# Designing an antibody Fv against a peptidoglycan binding-like domain

The target is a peptidoglycan binding-like domain-containing protein from Alphaproteobacteria.

Target sequence: MTRLTKPVGQAVQNQPGDARYVQFLLNEWRALRGMEALAVDGIVGPLTNAAIRAFQQAETGLVDGQVDRDGPSIKKLEALHIATIVAHVNPIDPYSIHSGLPPVLGTLTPERMADHYLDELRKAQG

Starting Fv, numbered sequentially along each chain: VH: EVQLVQSGAEVKKPGESLKISCRGSGYTFTDSFIGWVRQMPGKGLEWMGIIYPGNSGTRYSPSFQGQVTISADKSINTAYLQWSSLKASDTAMYYCARKPTRKQIGELGKDYWGQGTLVTVSS VL: DIQMTQSPSSLSASVGDRVTITCRASQSDYSVVNWYQQKPGKTPKLLIYADFFLGSGVPSRFSGSGSGTDFTLTISSLQPEDFATYYCQQESIFYPSSFGQGTKVEIK

This is the structural model for those sequences.
Amino acid sequence: MTRLTKPVGQAVQNQPGDARYVQFLLNEWRALRGMEALAVDGIVGPLTNAAIRAFQQAETGLVDGQVDRDGPSIKKLEALHIATIVAHVNPIDPYSIHSGLPPVLGTLTPERMADHYLDELRKAQG
Amino acid sequence: EVQLVQSGAEVKKPGESLKISCRGSGYTFTDSFIGWVRQMPGKGLEWMGIIYPGNSGTRYSPSFQGQVTISADKSINTAYLQWSSLKASDTAMYYCARKPTRKQIGELGKDYWGQGTLVTVSS
Amino acid sequence: DIQMTQSPSSLSASVGDRVTITCRASQSDYSVVNWYQQKPGKTPKLLIYADFFLGSGVPSRFSGSGSGTDFTLTISSLQPEDFATYYCQQESIFYPSSFGQGTKVEIK
Repeated sequence: MTRLTKPVGQAVQNQPGDARYVQFLLNEWRALRGMEALAVDGIVGPLTNAAIRAFQQAETGLVDGQVDRDGPSIKKLEALHIATIVAHVNPIDPYSIHSGLPPVLGTLTPERMADHYLDELRKAQG
Repeated sequence: EVQLVQSGAEVKKPGESLKISCRGSGYTFTDSFIGWVRQMPGKGLEWMGIIYPGNSGTRYSPSFQGQVTISADKSINTAYLQWSSLKASDTAMYYCARKPTRKQIGELGKDYWGQGTLVTVSS
Repeated sequence: DIQMTQSPSSLSASVGDRVTITCRASQSDYSVVNWYQQKPGKTPKLLIYADFFLGSGVPSRFSGSGSGTDFTLTISSLQPEDFATYYCQQESIFYPSSFGQGTKVEIK
């Protein structure tokens, strides 16, 4: 299950919140490749479309310029984001990496914390 | 270049103590995790635990909690794996590995391993 | 805690064969799976991280896939240098990491 509400990219009706979310996730991948970050502005222009296609060519093998709601692009991007959280968590407080707040004990099960982080990231971009 | 250099092979008797080391160089030691992995002869890899030298925080596998101590001395860029009383079943190769943190997102696809320390515990 | 059950424990294949190795996690969610290769007498080498991504310098014949609790390493065309033992590893936000028991790949 992914956190997009609508597709993002070429030849679709881009919603700004979804576009910012995809731009943020692409920036994690772009950092791995030593590429400049995209503006996280919710505007899907030539730079964002080129970034989507570059990611797809490198990582998915299906280059259609569209990050579909439950497609391979968004699944790979979200897995990478979870890996960045894991790289932060052990042995650091997992909840504070985005908010600066202490752990929310008793509010969420461990199984829900990764979903919580992705949901909060999506909302912040939204 | 990033290197992890481990202390030399050890031959010990049951009941003896032991502390083996893993020295990191070529990177900021306090910015990465150091993990420890056991491999018994002819067997697979076993995750033992991890330390963040930046704050000395540790996490252990349940199988190793209370059986070993993981520590670090950041003044000499060195992590340690330590037993207070060795058993014959501790005979194994022990690896340290650097794991990137979120401060090093560009390093997620890279790993660095020490050369291993062979520990032999025999009567 | 999350246990990783890897299969098969060993296999024999010819150069050029497509090889598939699987791991099943005892729980889903909140983790990613890495894959390692280890040749006899050598340190392990990262092949795949975050379920899908090639490690640095890893040939494109290696790929990772999976969802839920089921994960797969695929070698699209086995080469002589791919004789090795392969391990999956889960890394979790909340649970200690763990490895699968390994899959030995022998070249015929």

All structures and binding effects here are computed predictions, not experimental results.

## Trial 1: heavy-chain R59P + L108R

Heavy-chain R59, in CDR-H2, grazes target N90, while heavy-chain L108, in CDR-H3, rests against target L32 and T84. The pair is predicted to weaken binding sharply, and no reliable pose emerges. Proline may distort CDR-H2, or arginine may fit poorly where leucine meets a largely nonpolar surface.

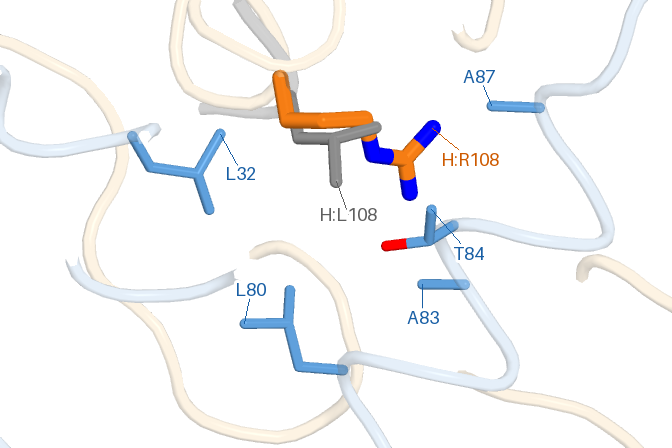
Heavy-chain L108R near target L32, T84 and A87, with the old side chain gray, the new one orange and target residues blue. These views use one predicted model apiece and draw its polar contacts as dashes; the discussion ignores those that don't recur across predictions.

## Trial 2: light-chain F94Y + Y95S

In CDR-L3, light-chain F94 lies against target P94, P110 and M113, and light-chain Y95 also meets P110. Predicted binding is essentially unchanged, so the parent sequence stays. Neither new residue holds a steady contact, while light-chain V32 picks up target A79. The lost packing may be dispensable or offset elsewhere.

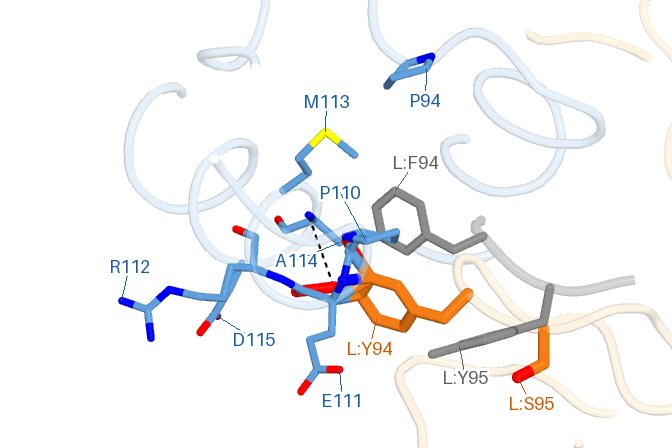
Light-chain F94Y + Y95S near target P94, P110 and M113.

## Trial 3: heavy-chain F33W

Heavy-chain F33, in CDR-H1, contacts target A87, N90 and P91, where a helix runs into a loop. The replacement is predicted to strengthen binding and enters the parent sequence. Tryptophan covers target A87, V89 and P91, although light-chain F53 loses target W29. The larger ring probably suits this nonpolar patch, and it also offers a hydrogen-bond donor.

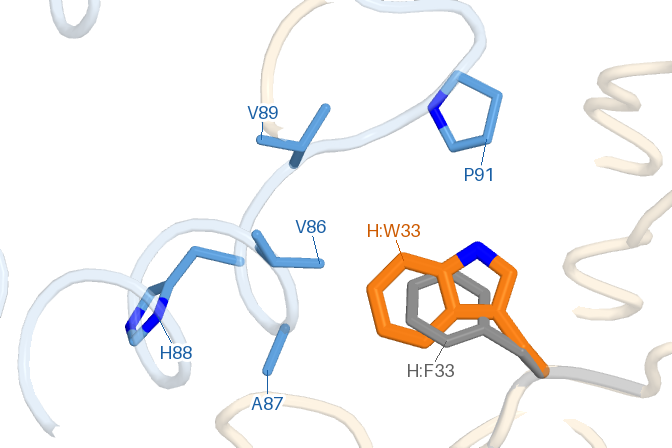
Heavy-chain F33W beside target A87, V89 and P91, with the old binder superimposed on the new pose.

## Trial 4: light-chain E91I

Light-chain E91, in CDR-L3, only brushes target V86. The result is a predicted loss, and glutamate stays. Isoleucine does pack against V86, so the contacts do not explain the outcome. A branched, nonpolar side chain may suit the antibody's own structure less well here.

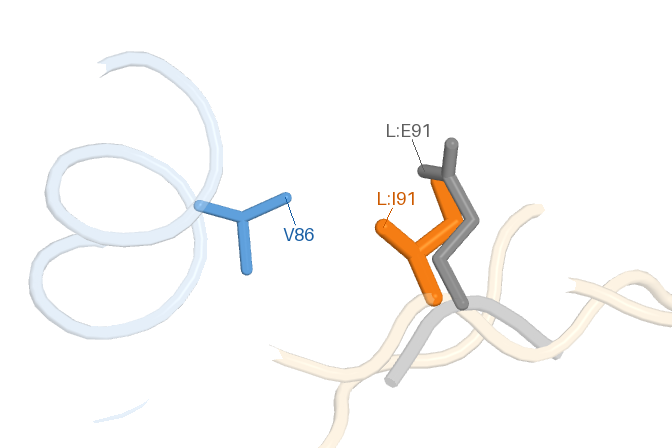
Light-chain E91I beside target V86.

## Trial 5: light-chain D29I

Light-chain D29, in CDR-L1, has no lasting contact with the target. This replacement is predicted to impair binding and is dropped. Isoleucine makes no steady contact either, while light-chain I93 gains target Y117 and light-chain Y95 gains target P110. These gains leave the loss unexplained, though aspartate may help shape its loop.

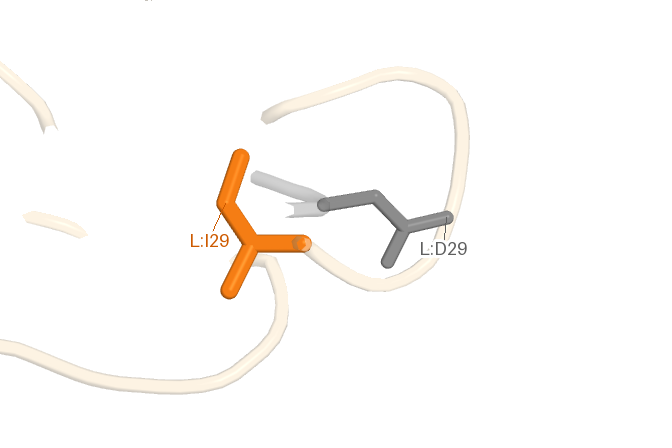
Light-chain D29I, with no target residue close enough to be drawn.

## Trial 6: heavy-chain T101S + R102P

In CDR-H3, heavy-chain T101 skims target A87 and heavy-chain R102 leans on target H88. Together the replacements are predicted to weaken binding, so the parent sequence stands. Serine drifts out of contact, proline retains H88, and light-chain I93 and F94 gain target Y117 and Y95, respectively. Proline might constrain the loop unfavorably, but its effect is not isolated.

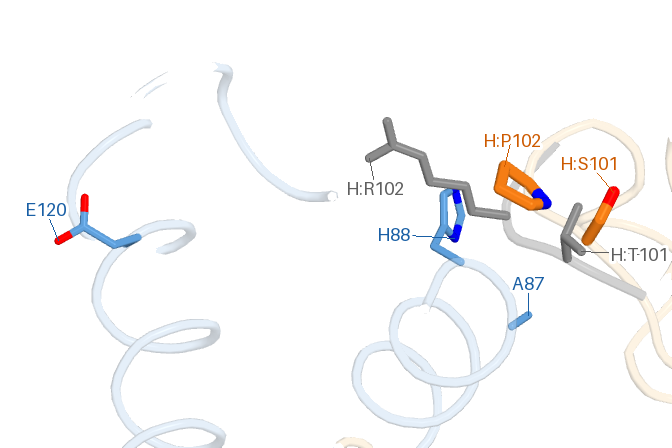
Heavy-chain T101S + R102P near target A87 and H88.

## Trial 7: heavy-chain S56D + T101K + light-chain F52L

Heavy-chain S56, in CDR-H2, makes no steady contact, and heavy-chain T101 just reaches target A87. Light-chain F52, in CDR-L2, sits against target K76 and A79. A large predicted loss follows, with no dependable pose, and the set is discarded. Either new charge, or removal of the ring from the target helix, could be responsible.

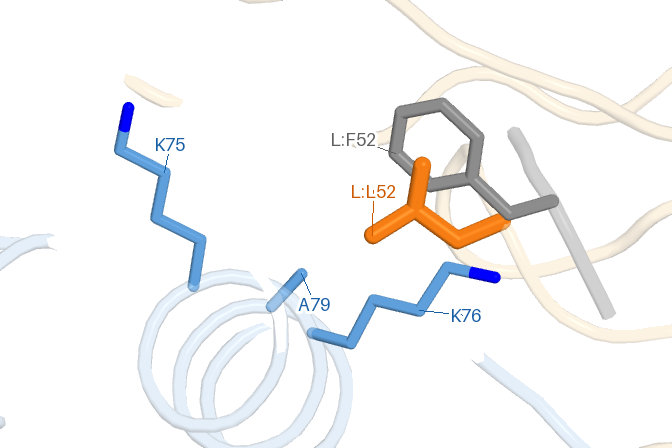
Light-chain F52L near target K75, K76 and A79.

## Trial 8: light-chain Y30L + F53Q + E91D

Light-chain Y30, in CDR-L1, contacts target I82 and M113 and hydrogen-bonds to the backbone of target L108. Light-chain F53, in CDR-L2, nestles against target F55, E59, K76 and L80, while light-chain E91 grazes target V86. The combination is predicted to impair binding severely and is rejected. No trustworthy pose remains. Losing both aromatic rings and the tyrosine hydroxyl is a plausible cause.

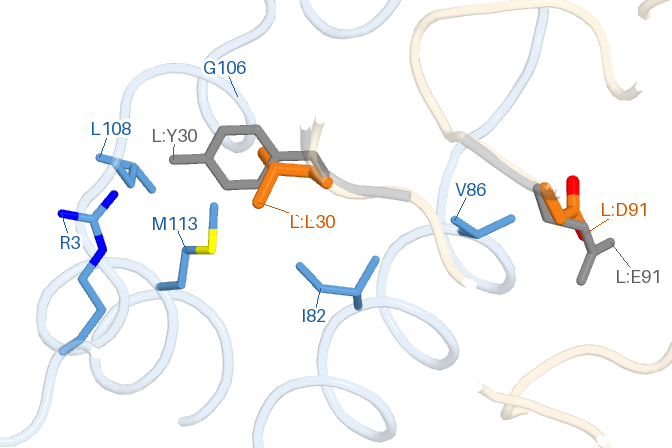
Light-chain Y30L + E91D near target I82, V86, L108 and M113, with the variant overlaid on the earlier pose.

## Trial 9: light-chain F53N

Here light-chain F53 alone changes, at its site among target F55, E59, K76 and L80. The predicted loss is large, the pose becomes uncertain, and phenylalanine stays. A small polar amide probably cannot replace a ring lying against F55, L80 and the hydrocarbon parts of the charged side chains. Removing this ring may also account for trial 8.

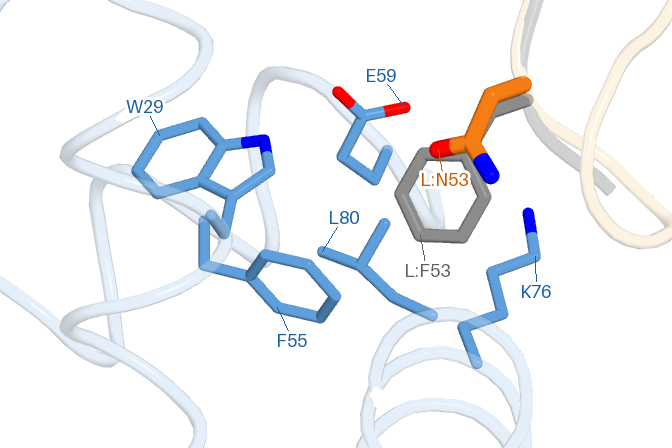
Light-chain F53N near target W29, F55, K76 and L80, with the variant overlaid on the earlier pose.

## Trial 10: heavy-chain R102K + light-chain F53H

Heavy-chain R102 contacts target H88, and light-chain F53 occupies the site by target F55 and L80. These replacements are predicted to weaken binding greatly and are not kept. There is no reliable pose to inspect. Given trial 9, histidine may be too small and polar for position 53, though the lysine could contribute.

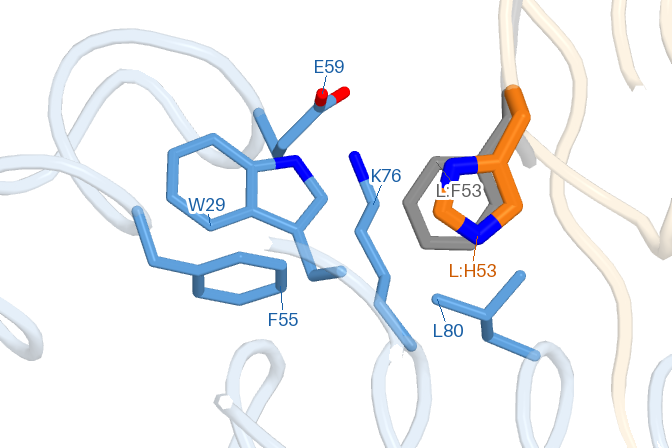
Light-chain F53H near target W29, F55, K76 and L80, with the variant overlaid on the earlier pose.

## Trial 11: heavy-chain T101S + light-chain D51T

Heavy-chain T101 brushes target A87, and light-chain D51, in CDR-L2, contacts target A79. The pair brings a predicted gain and joins the parent sequence. Serine still grazes A87, while threonine has no steady contact. Light-chain E91 now packs against target V86, and light-chain I93 adds target M113 and Y117. Removing a charge beside nonpolar A79 may let the light chain settle more closely, but neither replacement is tested alone.

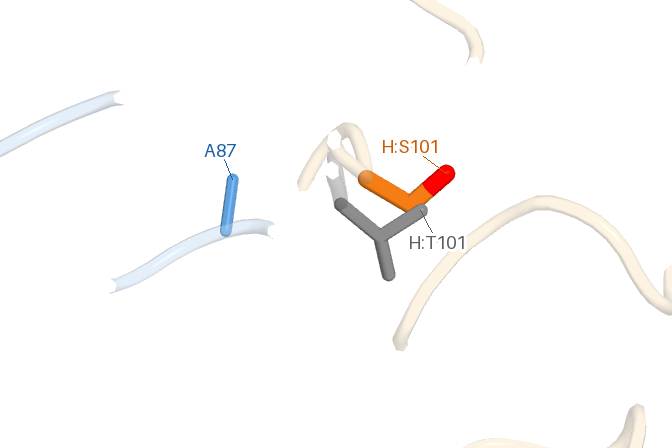
Heavy-chain T101S beside target A87.

## Trial 12: light-chain S92G + I93F

In CDR-L3, light-chain S92 lightly touches target V86, and light-chain I93 fits against target I85, M113, A114 and Y117. The outcome is a steep predicted loss, so the parent sequence is retained. Phenylalanine keeps those partners and adds target I82 and V86, and heavy-chain I105 and L108 gain target E28 and T84, respectively. However, light-chain E91 loses target V86 and light-chain F94 loses target P94. The ring may crowd its neighbors, or glycine may loosen the loop.

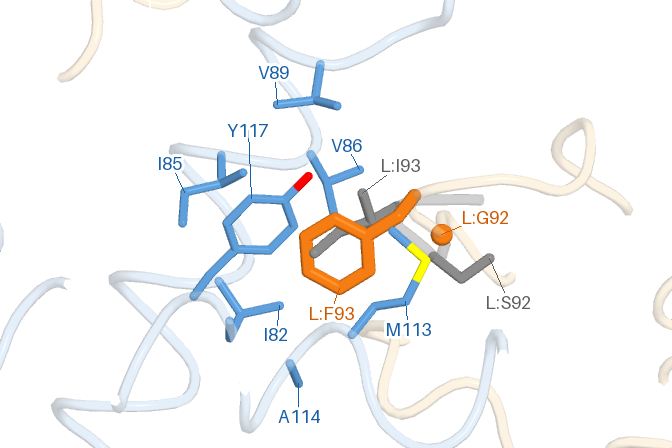
Light-chain S92G + I93F near target I82, I85, V86, M113 and Y117.

## Trial 13: heavy-chain G106P + G109F + light-chain F94Y

In CDR-H3, heavy-chain G106 skims target A31 and L32, while heavy-chain G109 has no steady partner. Light-chain F94 contacts target P94, Y95 and P110. The set is predicted to improve binding and becomes part of the parent sequence.

Heavy-chain F109 now lies against target L32, L80, A83 and T84, and light-chain Y94 adds target M113. Heavy-chain P106 remains at the edge of the contact, and nearby I105 trades target T84 for A31. Covering nonpolar helical surface with the new ring is a likely benefit, and proline may steady the loop, but their shares cannot be separated from the tyrosine's.

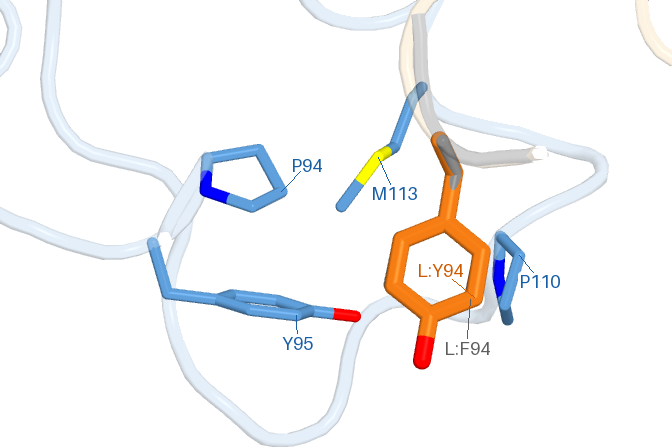
Light-chain F94Y near target P94, Y95, P110 and M113.

## Trial 14: heavy-chain T58F + R102Y + light-chain F53K

Heavy-chain T58, in CDR-H2, grazes target P91 and I92, and heavy-chain R102 meets target H88. Light-chain F53 contacts target W29, F55, E59, K76 and L80. The combination is predicted to impair binding heavily, yields no convincing pose, and is dropped. Lysine in the largely nonpolar site at position 53 is a likely problem, consistent with trial 9, although the added rings may also matter.

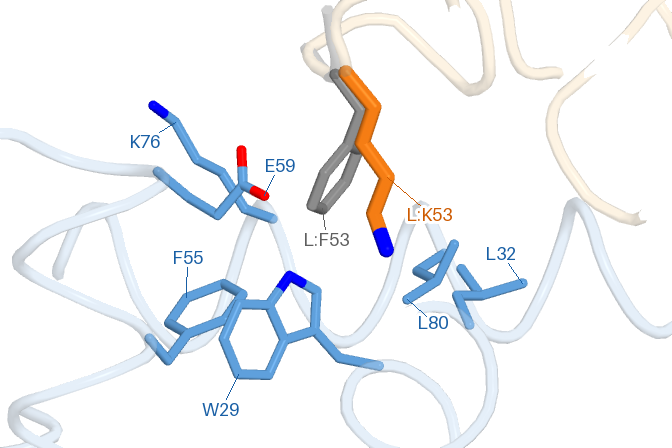
Light-chain F53K near target W29, F55, E59, K76 and L80, with the variant overlaid on the earlier pose.

## Trial 15: heavy-chain L108P + light-chain I93V

Heavy-chain L108 rests on target L32 and T84, and light-chain I93 spans target I85, V89, M113, A114 and Y117. With both replaced there is a predicted loss, and the parent sequence holds. Proline keeps only L32 and valine only I85. The pose shifts: heavy-chain F109 loses target T84, and light-chain D29 and A50 lose target E111 and L80, respectively, despite new contacts from heavy-chain W33 and R102. The smaller side chains probably leave these surfaces underfilled.

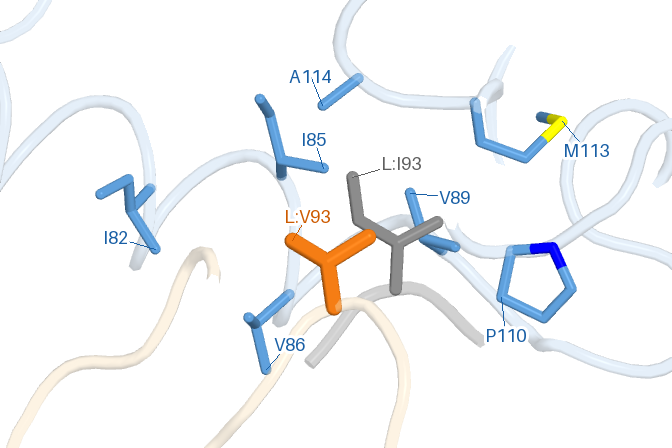
Light-chain I93V near target I85, V89, M113 and A114.

## Trial 16: heavy-chain R102H

Heavy-chain R102 lies against target H88. Predicted binding stays about level, and arginine is retained. Histidine contacts target H88 and V89, and its backbone hydrogen-bonds to the backbone of target A87, but heavy-chain F109 loses target T84. These changes may cancel, and arginine itself appears not to be essential.

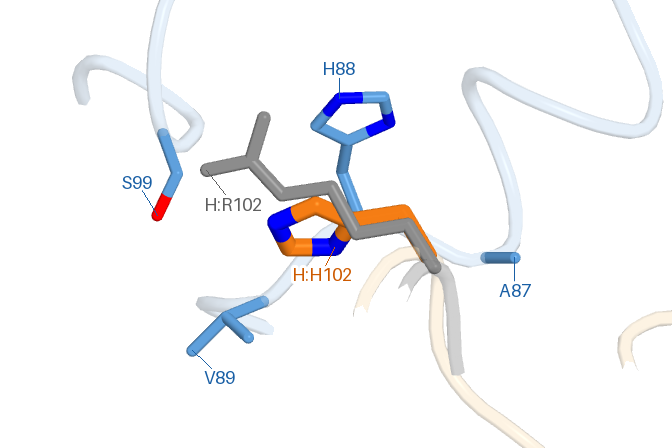
Heavy-chain R102H near target A87, H88 and V89.

## The final design

The best design comes from trial 13 and carries heavy-chain F33W + T101S + G106P + G109F and light-chain D51T + F94Y. It shows a large predicted gain over the starting Fv, with a confidently modelled interface.

Final sequence: VH: EVQLVQSGAEVKKPGESLKISCRGSGYTFTDSWIGWVRQMPGKGLEWMGIIYPGNSGTRYSPSFQGQVTISADKSINTAYLQWSSLKASDTAMYYCARKPSRKQIPELFKDYWGQGTLVTVSS VL: DIQMTQSPSSLSASVGDRVTITCRASQSDYSVVNWYQQKPGKTPKLLIYATFFLGSGVPSRFSGSGSGTDFTLTISSLQPEDFATYYCQQESIYYPSSFGQGTKVEIK

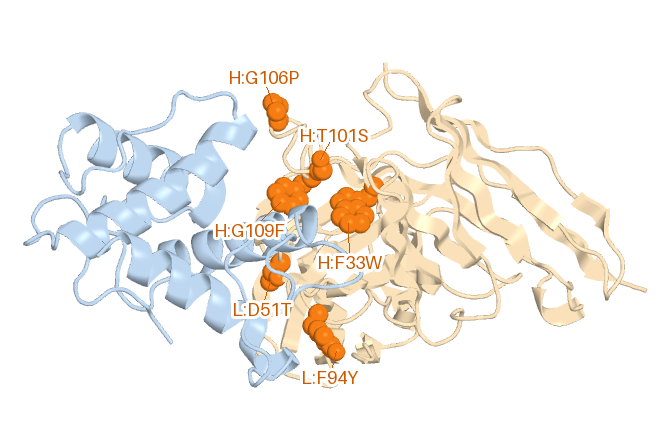
The final complex, with the target pale blue, the binder pale orange and side chains that differ from the start as orange spheres.

## What this target wants from a binder

The predictions favor well-fitted nonpolar side chains across the target's helices and adjoining loop. The clearest preference is for phenylalanine at light-chain 53, against target W29, F55, E59, K76 and L80. Tryptophan is favored at heavy-chain 33, where the final model has it covering target V89 and P91 and hydrogen-bonding to the backbone of A87.

Support for other positions comes from combined replacements. They favor heavy-chain L108 and F109 over target L32 and T84, and a medium-sized isoleucine at light-chain 93 between target I85, M113 and Y117. Light-chain Y30, F52 and Y94 supply further aromatic packing. Modelled hydrogen bonds also link heavy-chain R59 to the backbone of target P91, and light-chain Y49 to target R33.

The predictions argue against polar or charged residues at light-chain 53 and against isoleucine at light-chain 29 or 91. Proline calls for caution, since it appears in a predicted gain at heavy-chain 106 but in losses at heavy-chain 59, 102 and 108. Extra contacts alone are a poor guide, as several variants add them and still weaken predicted binding.